Shaping an antibody against a DUF3786 protein

The target is a DUF3786 domain-containing protein from Lachnospiraceae, possibly one domain of a longer chain. Its site combines an acidic helical face with neighboring strands and loops.

Target sequence: MEKQGQSVGRKKFFQNIGDYFNGKTEELSFACEALHGKRLEKGDVAYKLNLFSFLSIILRFWEADEDFPPTMQILVDKNVVDYMHYETLMFAITHMFDRIKKICADVIN

Starting antibody Fv: VH: EVQLQESGPSLVKPSQTLSLTCSVTGDSVSDSPLSWIRKFPGNKLEYMGYIRPNGKTYYHPSLKSRISITRDTSKNQHYLQLSSVTTEDTATYYCANYYKGYWGEGTLVTVSA VL: DIVLTQSPATLSVTPGDSVSLSCRASQSVLFSLHWYQQKSHESPRLLIKYASFRDSGIPSRFSGSGSGTDFTLSINSVETEDFGMYFCQQRRTTPHTFGGGTKLEIK

Computed backbone of the complex, before any changes:
Amino acid sequence: MEKQGQSVGRKKFFQNIGDYFNGKTEELSFACEALHGKRLEKGDVAYKLNLFSFLSIILRFWEADEDFPPTMQILVDKNVVDYMHYETLMFAITHMFDRIKKICADVIN
Amino acid sequence: EVQLQESGPSLVKPSQTLSLTCSVTGDSVSDSPLSWIRKFPGNKLEYMGYIRPNGKTYYHPSLKSRISITRDTSKNQHYLQLSSVTTEDTATYYCANYYKGYWGEGTLVTVSA
Amino acid sequence: DIVLTQSPATLSVTPGDSVSLSCRASQSVLFSLHWYQQKSHESPRLLIKYASFRDSGIPSRFSGSGSGTDFTLSINSVETEDFGMYFCQQRRTTPHTFGGGTKLEIK
């Protein structure tokens, strides 16, 4: 899986997402399983998720510790911009996180 | 494809340090978290602790004063050390990547005078 | 610590029977409840993760349900290879804990 760089403006988005899931790794893991993700190793929570039948992403999450804030990382195929506008990709990723948050919230209720 | 194998002495005397090795094949110890679990006589399972790929550890509070989990990336191995053992530490010891459901075969360690 | 109580302690059945094994938590673990099988002289094998998701390669006769404090492992039409010990485990709260097990044995 190849990595794509992210803009500075999107850094705040991923920081906010990381803050949301800090202390919620089991909820995040359940949501990724409910979305039919495949568990990966690198991270406190790591999954391969399919955004579309032709596009997989890697989600990696680390909880905060005494040295670092919580961190949410999304890796995509470096060739994704050959067939998808960056703006469209970011909308899809945002929608995915909205679905994940919804699933996690429904667990509480 | 991923295989875990525990090794070490099967008999340890009270007050000594129990030292076990987990050898990993099919994966890198620098990329995989690893847990140690033990099964007592009578089928009681106890989660002992783990080490993350970044080297950070978690230990069961009842063991925290006696346990050390470490790794050697050049040998692709993880290690368990449990100091000041008593006969109550007699158990089958497993290493595992339990998020993925991979457990080693286990090794019985008996603590006896 | 979260205590997991499994019942029954022993379940005697004939191959072909369908059975349910119970795991009850002393406080909510949401869905962070996992099921393992351990046959004689073997290592534990993960069956069900997060209450209801079968691990890769696990036969469809195994299914899990429940959330919060009450969980069930169901085996539809028990096969001779299914006899052994079954453990639940919670990962919601450290220390992670296991149930005391249910022994599934031939009648």
């Amino acid at each position: 899986m190849e990595k794509q760089g992210q803009s500075v403006g999107r850094k705040k988005f991923f920081q906010n997402i990381g803050d949301y899931f800090n202390g919620k790794t089991e909820e995040l893991s359940f949501a990724c399983e409910a979305l039919h993700g495949k568990r990966l190793e690198k991270g406190d929570v790591a999954y391969k998720l399919n955004l579309f039948s032709f596009l997989s992403i890697i989600l990696r999450f680390w909880e905060a510790d005494e040295d670092f804030p919580p961190t949410m990382q999304i890796l995509v195929d470096k060739n994704v911009v050959d067939y998808m506008h960056y703006e469209t990709l970011m909308f899809a990723i945002t929608h995915m996180f909205d679905r994940i948050k919804k699933i996690c919230a429904d667990v509480i209720n | 494809e991923v295989q875990l194998q525990e090794s070490g002495p099967s008999l340890v005397k009270p007050s000594q340090t129990l030292s076990l090795t987990c050898s990993v094949t099919g994966d890198s110890v620098s990329d995989s978290p690893l847990s140690w679990i033990r099964k007592f006589p009578g089928n009681k399972l106890e989660y002992m602790g783990y080490i993350r790929p970044n080297g950070k550890t978690y230990y069961h509070p009842s063991l925290k004063s006696r346990i050390s989990i470490t790794r050697d990336t050049s040998k692709n191995q993880h290690y368990l050390q449990l100091s000041s053992v008593t006969t109550e530490d007699t158990a089958t010891y497993y290493c595992a990547n339990y998020y993925k459901g991979y457990w080693g075969e286990g090794t019985l360690v008996t603590v006896s005078a | 610590d979260i205590v997991l109580t499994q019942s029954p302690a022993t379940l005697s059945v004939t191959p072909g029977d369908s059975v349910s094994l119970s795991c009850r938590a002393s406080q909510s673990v949401l869905f962070s409840l996992h099921w393992y099988q351990q046959k004689s002289h073997e290592s534990p094998r993960l069956l069900i993760k997060y209450a209801s998701f079968r691990d890769s390669g696990i036969p469809s006769r195994f299914s899990g349900s429940g959330s919060g404090t009450d969980f069930t492992l169901s085996i539809n039409s028990v096969e001779t290879e299914d006899f052994g010990m079954y453990f639940c485990q919670q990962r919601r709260t450290t220390p992670h804990t296991f149930g005391g097990g249910t022994k599934l044995e031939i009648k």

All structures and outcomes here come from a prediction model, and real binding may differ. Numbering runs sequentially along each chain. Antibody residues carry VH or VL, and unprefixed residues belong to the target. Each trial is compared with the reference, the best design so far.

What happens with VL Y50→S and VL F53→W? Both original CDR-L2 rings lie against F30 and E33, with the tyrosine also touching S29 and the phenylalanine A34. The pair is expected to hurt badly. The model cannot place the antibody reliably, so there are no contacts to interpret.

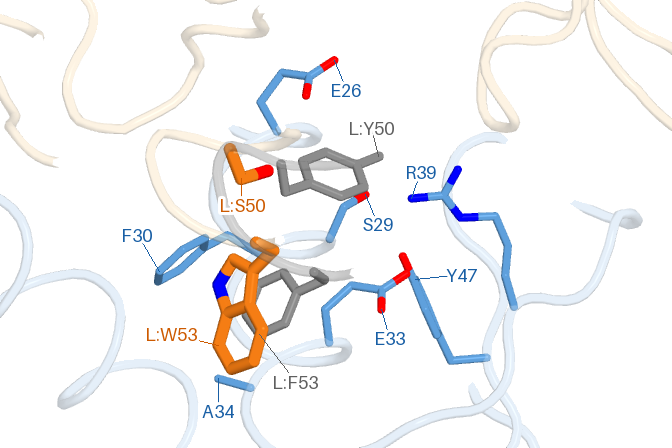
VL Y50→S and VL F53→W near S29, F30, E33 and A34, with old side chains gray, new ones orange and target residues blue. Dashes in these pictures mark polar contacts in a single prediction; only those that persist from model to model count as bonds in the text.

How about VH P33→F, VH N54→R and VH Y99→W? Only the tyrosine, in CDR-H3, has a steady contact, with R39. The calculation strongly favors this trial, which becomes the reference. VH W99 spreads across T25, E26, S29, R39, D44 and V45 and hydrogen bonds to the D44 backbone. VH F33 meets D44, while VH R54 reaches W62, D65 and F68 and hydrogen bonds to T71 and the backbones of E63 and P69. Larger side chains probably cover unused surface, though their shares cannot be separated.

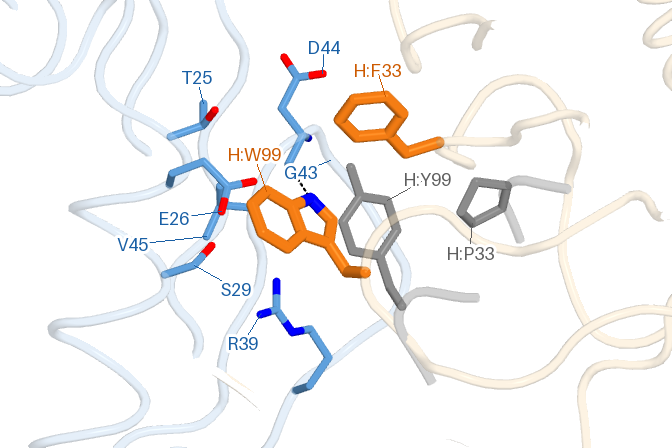
VH Y99→W and VH P33→F with T25, E26, S29, R39, D44 and V45.

Now take VH R54→H, at that CDR-H2 network, with VL H34→Y, where the histidine grazes E26. What follows? This is expected to hurt. VL Y34 hydrogen bonds to E26, but VH H54 keeps only W62, and nearby contacts with K42, G43 and D44 disappear. That wider loosening may outweigh the new bond.

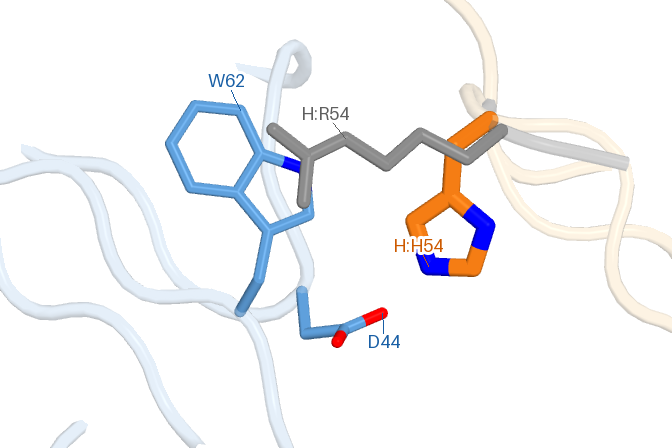
VH R54→H beside D44 and W62, with the old binder laid onto the new pose.

What about VH D31→R, VH P53→L, VL K49→F and VL R92→K? The aspartate rests on K42 and the proline on G43 and D44, while the lysine and arginine form salt bridges with E33 and E27, respectively. The set is heavily disfavored. VH R31 loses contact, VH L53 shifts to K42, VL F49 touches E33 without a charge, and VL K92 only brushes E27. Lost salt bridges and a positive charge near K42 are plausible costs.

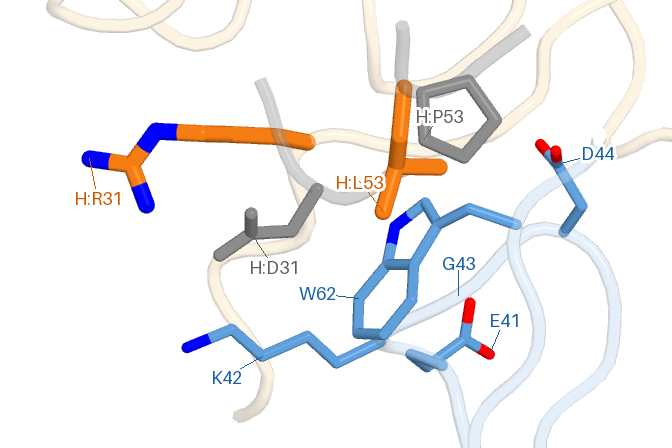
VH P53→L and VH D31→R near K42, G43 and D44.

Where do VH G101→E and VL F53→M lead? The CDR-H3 glycine has no steady partner, and the phenylalanine covers F30, E33 and A34. The calculation favors the pair, and both are carried forward. VL M53 covers the same patch, while VH E101 forms a salt bridge with R39. That bridge is a likely benefit, despite the nearby negative charge of E33.

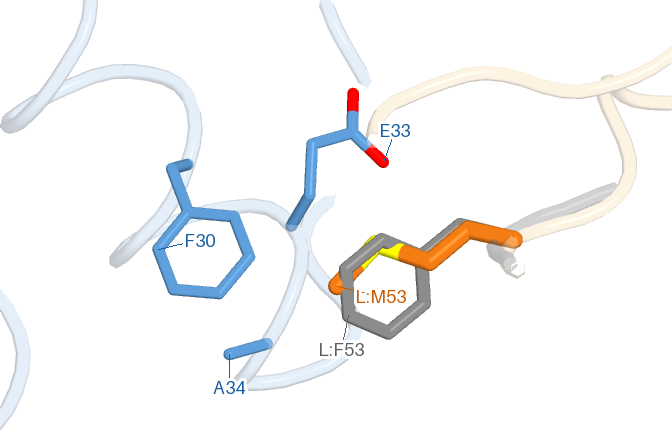
VL F53→M against F30, E33 and A34.

Consider VH S28→D, VL L30→R and VL S32→V. What if we change a serine with no steady contact, a leucine on V107 and I108, and a serine skimming E26? Little difference is expected, so the reference stays. VH D28 finds no partner, VL R30 pairs with E27, and VL V32 lies against E26. These gains may merely offset the lost leucine packing and VH Y102's lost hold on E41.

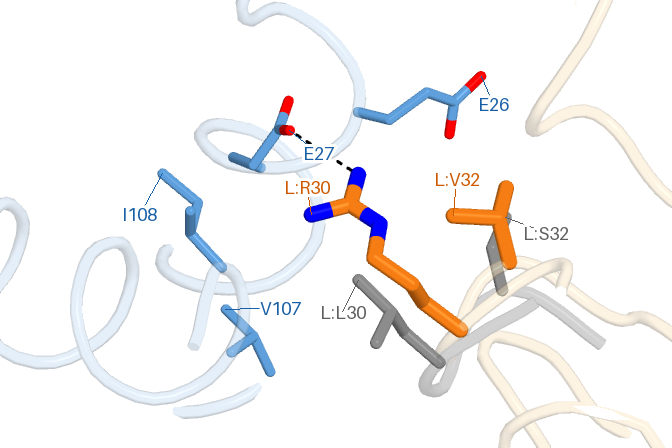
VL L30→R and VL S32→V with E26, E27, V107 and I108.

What comes of VH P53→Y, VH Y102→R and VL K49→D? The proline sits on G43 and D44, the tyrosine hydrogen bonds to E41, and the framework lysine pairs with E33. Together they are expected to hurt considerably. VH Y53 touches K42, G43 and W62, and VH R102 bridges to E41, but VL D49 now puts a negative charge beside E33. Turning attraction into repulsion is a likely cause, and the bulky tyrosine may contribute.

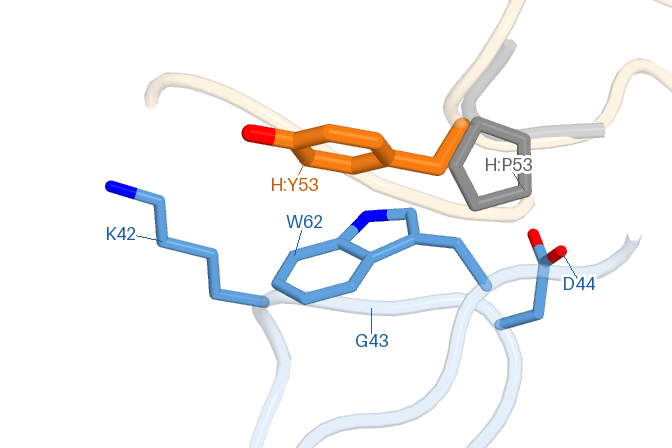
VH P53→Y among K42, G43, D44 and W62.

How do VH F33→I, VL Y50→Q and VL R91→N fare? The phenylalanine touches D44. The tyrosine lies over S29 and F30 and hydrogen bonds to E26 and S29, while the CDR-L3 arginine forms a salt bridge with E26. The calculation strongly disfavors them. VH I33 still meets D44, but VL Q50 retains only F30, and VL N91 touches E26 without charge pairing. A weaker grip on the helix probably explains the drop.

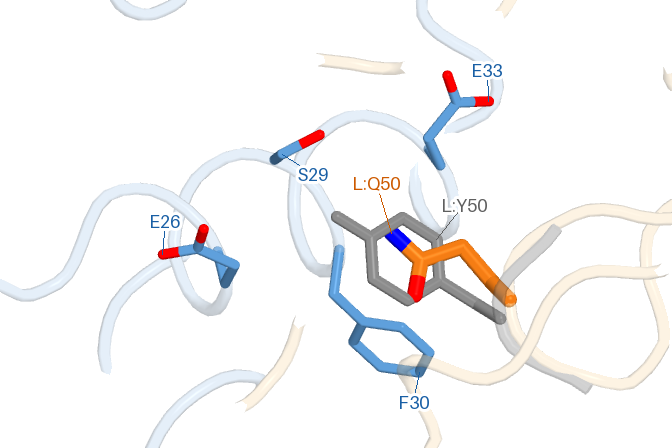
VL Y50→Q beside E26, S29, F30 and E33.

Suppose we make VH S32→V, VH P53→V, VL L30→R and VL R92→N. What would you predict? In this reference the serine and arginine lack steady contacts, the proline touches G43 and D44, and the leucine touches V107 and I108. The combination is expected to help and becomes the reference. VH V53 fits against G43 and W62, VH V32 brushes E41, VL R30 bridges to E27, and VL N92 stays free. VH D31 also gains a backbone hydrogen bond with K42. Since VL R30 appeared earlier in a neutral trial, a better-seated VH may be part of the reason.

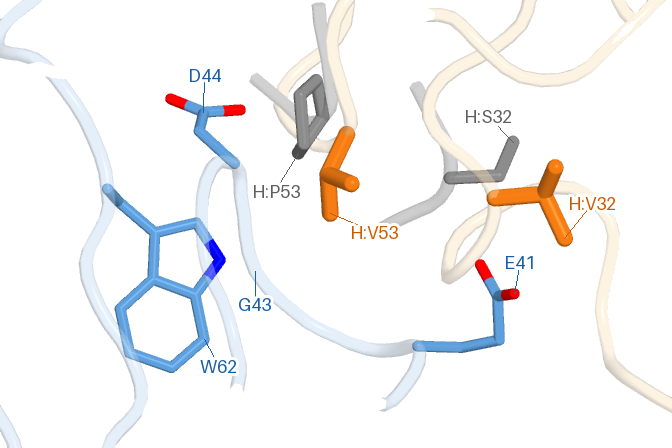
VH P53→V and VH S32→V with E41, G43, D44 and W62.

What is the effect of VH R54→L, VH E101→Y, VL Y50→N and VL R91→H? These replace the network around W62, the R39 salt bridge, the ring over S29, F30 and E33, and the E26 salt bridge, in that order. A large loss is expected. VH L54 keeps W62 and F68 without hydrogen bonds, VH Y101 leans on R39, VL N50 touches only F30, and VL H91 hydrogen bonds to E26. Giving up both charge pairs and the ring may be too much.

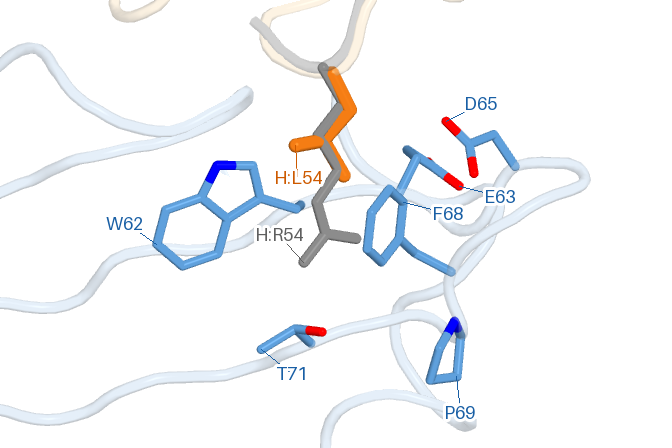
VH R54→L near W62, E63, F68, P69 and T71.

And VH E101→D, VL Y50→R, VL M53→R and VL R91→H? The glutamate pairs with R39, the tyrosine and methionine share the surface around F30 and E33, and the arginine pairs with E26. This trial is disfavored. VH D101 preserves its bridge, VL R50 lies on F30, E33 and A34, VL R53 bonds to the E33 backbone, and VL H91 bonds to E26. Neither new arginine forms a salt bridge, which suggests that positive charge alone does not suit this acidic face.

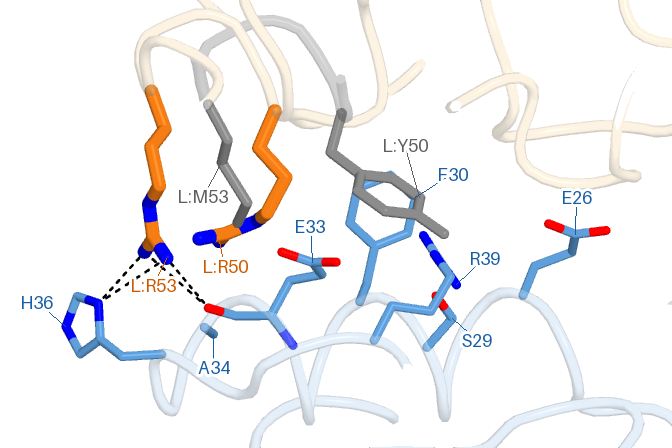
VL Y50→R and VL M53→R along E26, S29, F30, E33 and A34.

What do VH F33→M and VH R52→G do? Both original residues touch D44, and the arginine also forms a salt bridge with it and touches E63. The calculation finds them about neutral, leaving the reference in place. VH M33 still meets D44, and VH G52 has no steady contact. VH R54 trades its bonds to P69 and T71 for a bridge to D65, which may compensate.

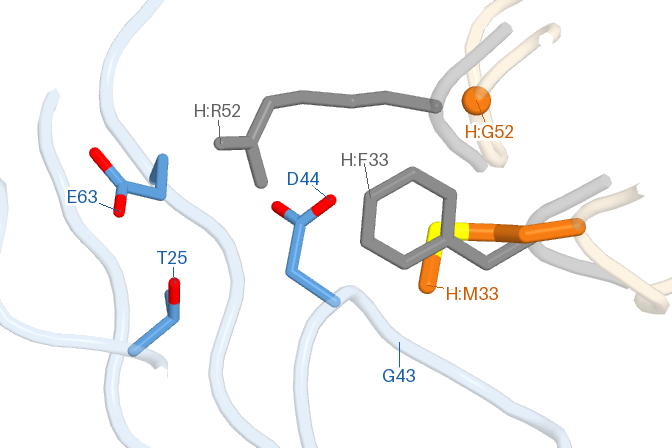
VH F33→M and VH R52→G near D44 and E63.

How will VH D27→F, VH V32→I, VH R52→L and VL F31→L turn out? The aspartate and valine lie by E41, the arginine bridges to D44, and the phenylalanine spans E26, E27, F30 and V107. Again, no clear change is expected, and the reference holds. VH F27 touches E41 and K42, VH I32 grazes E41, VH L52 rests on D44 and E63, and VL L31 keeps only F30. The D44 salt bridge seems dispensable, though added packing could mask losses.

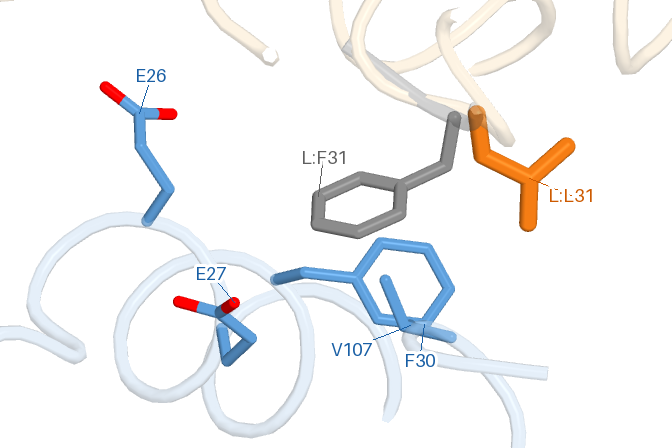
VL F31→L with E26, E27, F30 and V107.

What if we combine VH R54→N, VL R30→S, VL F31→D and VL R91→V? These alter the network around W62, the E27 bridge, the ring against F30 and V107, and the E26 bridge. They are expected to hurt severely. No dependable arrangement of the complex emerges, so we can only suspect that removing positive charges and adding an aspartate suits the acidic helix poorly.

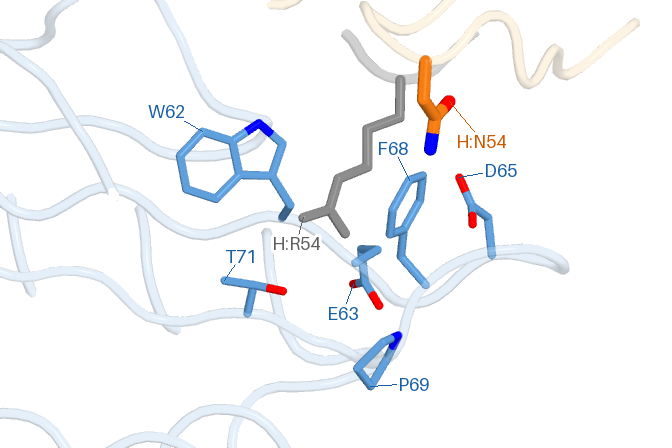
VH R54→N near W62, F68 and T71, with the variant laid onto the earlier design's pose.

Now, what of VH D31→K, VH R54→K, VH E101→D and VL R91→Y? The aspartate touches K42 and shares a backbone hydrogen bond with it, the VH arginine holds the region around W62, and the others pair with R39 and E26. The set is sharply disfavored by the calculation. VH K31 loses contact, VH K54 keeps only W62, VH D101 retains its bridge, and VL Y91 touches E26 without one. Likely costs are repulsion from K42 and the missing charge partner for E26.

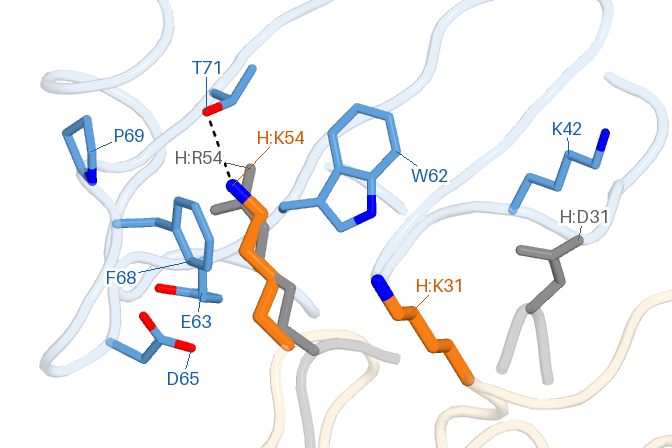
VH R54→K and VH D31→K with K42, W62, F68 and T71.

What happens with VH R54→L and VL Y50→F? The arginine lies on W62 and F68 and bonds to E63, P69 and T71. The tyrosine covers S29, F30 and E33 and bonds to E26 and S29. The pair is expected neither to help nor to hurt, so the reference stays. VH L54 touches only W62, while VL F50 packs against all the tyrosine's partners. The ring therefore seems to matter more than its hydroxyl. The arginine's hydrogen bonds also look replaceable, so their loss alone is unlikely to explain the earlier setbacks.

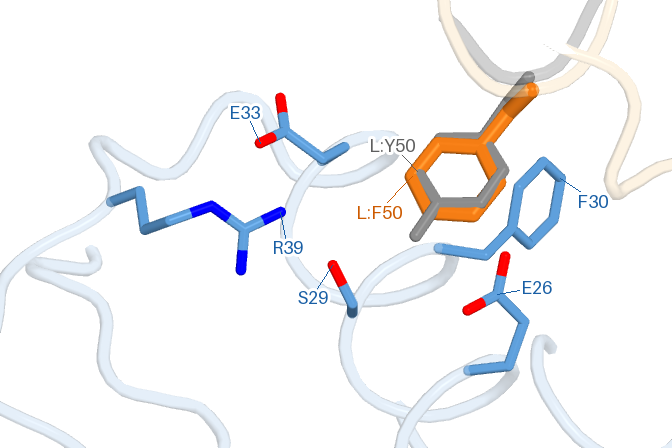
VL Y50→F against E26, S29, F30 and E33.

The best design overall is the one from the ninth trial. It carries VH S32→V, VH P33→F, VH P53→V, VH N54→R, VH Y99→W, VH G101→E, VL L30→R, VL F53→M and VL R92→N. The calculation strongly favors it over the start and models its interface with confidence.

Final sequences: VH: EVQLQESGPSLVKPSQTLSLTCSVTGDSVSDVFLSWIRKFPGNKLEYMGYIRVRGKTYYHPSLKSRISITRDTSKNQHYLQLSSVTTEDTATYYCANYWKEYWGEGTLVTVSA VL: DIVLTQSPATLSVTPGDSVSLSCRASQSVRFSLHWYQQKSHESPRLLIKYASMRDSGIPSRFSGSGSGTDFTLSINSVETEDFGMYFCQQRNTTPHTFGGGTKLEIK

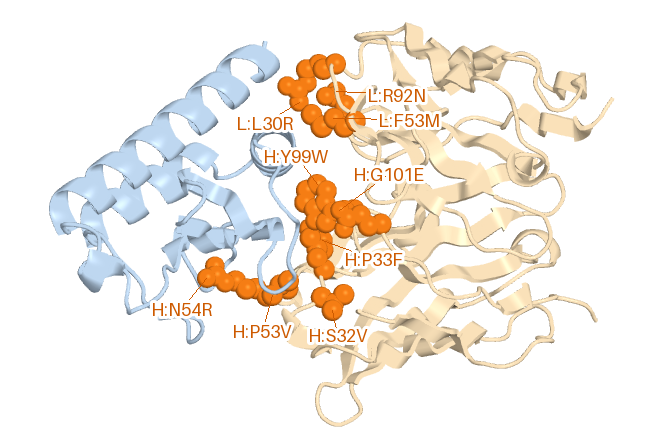
The whole final complex, with the target pale blue, the binder pale orange and side chains that differ from the start as orange spheres.

So what does this target want? Mutations came in groups, so the lessons are inferences. On the helical face, the predictions favor an aromatic ring at VL 50 and hydrophobic side chains at VL 31 and VL 53 around F30. They favor well-placed charges, with VL R91 at E26, VL K49 at E33, VL R30 at E27 and an acidic VH 101 at R39. Toward the strands and loops, they favor tryptophan at VH 99, a hydrophobic VH 33 on D44, a compact valine at VH 53, and arginine or leucine at VH 54 against W62. VH 52 appears tolerant.

The predictions argue against losing the VL 50 ring, replacing VL R91 or VL K49, putting a bulky residue at VH 53, or placing a positive charge at VH 31 beside K42.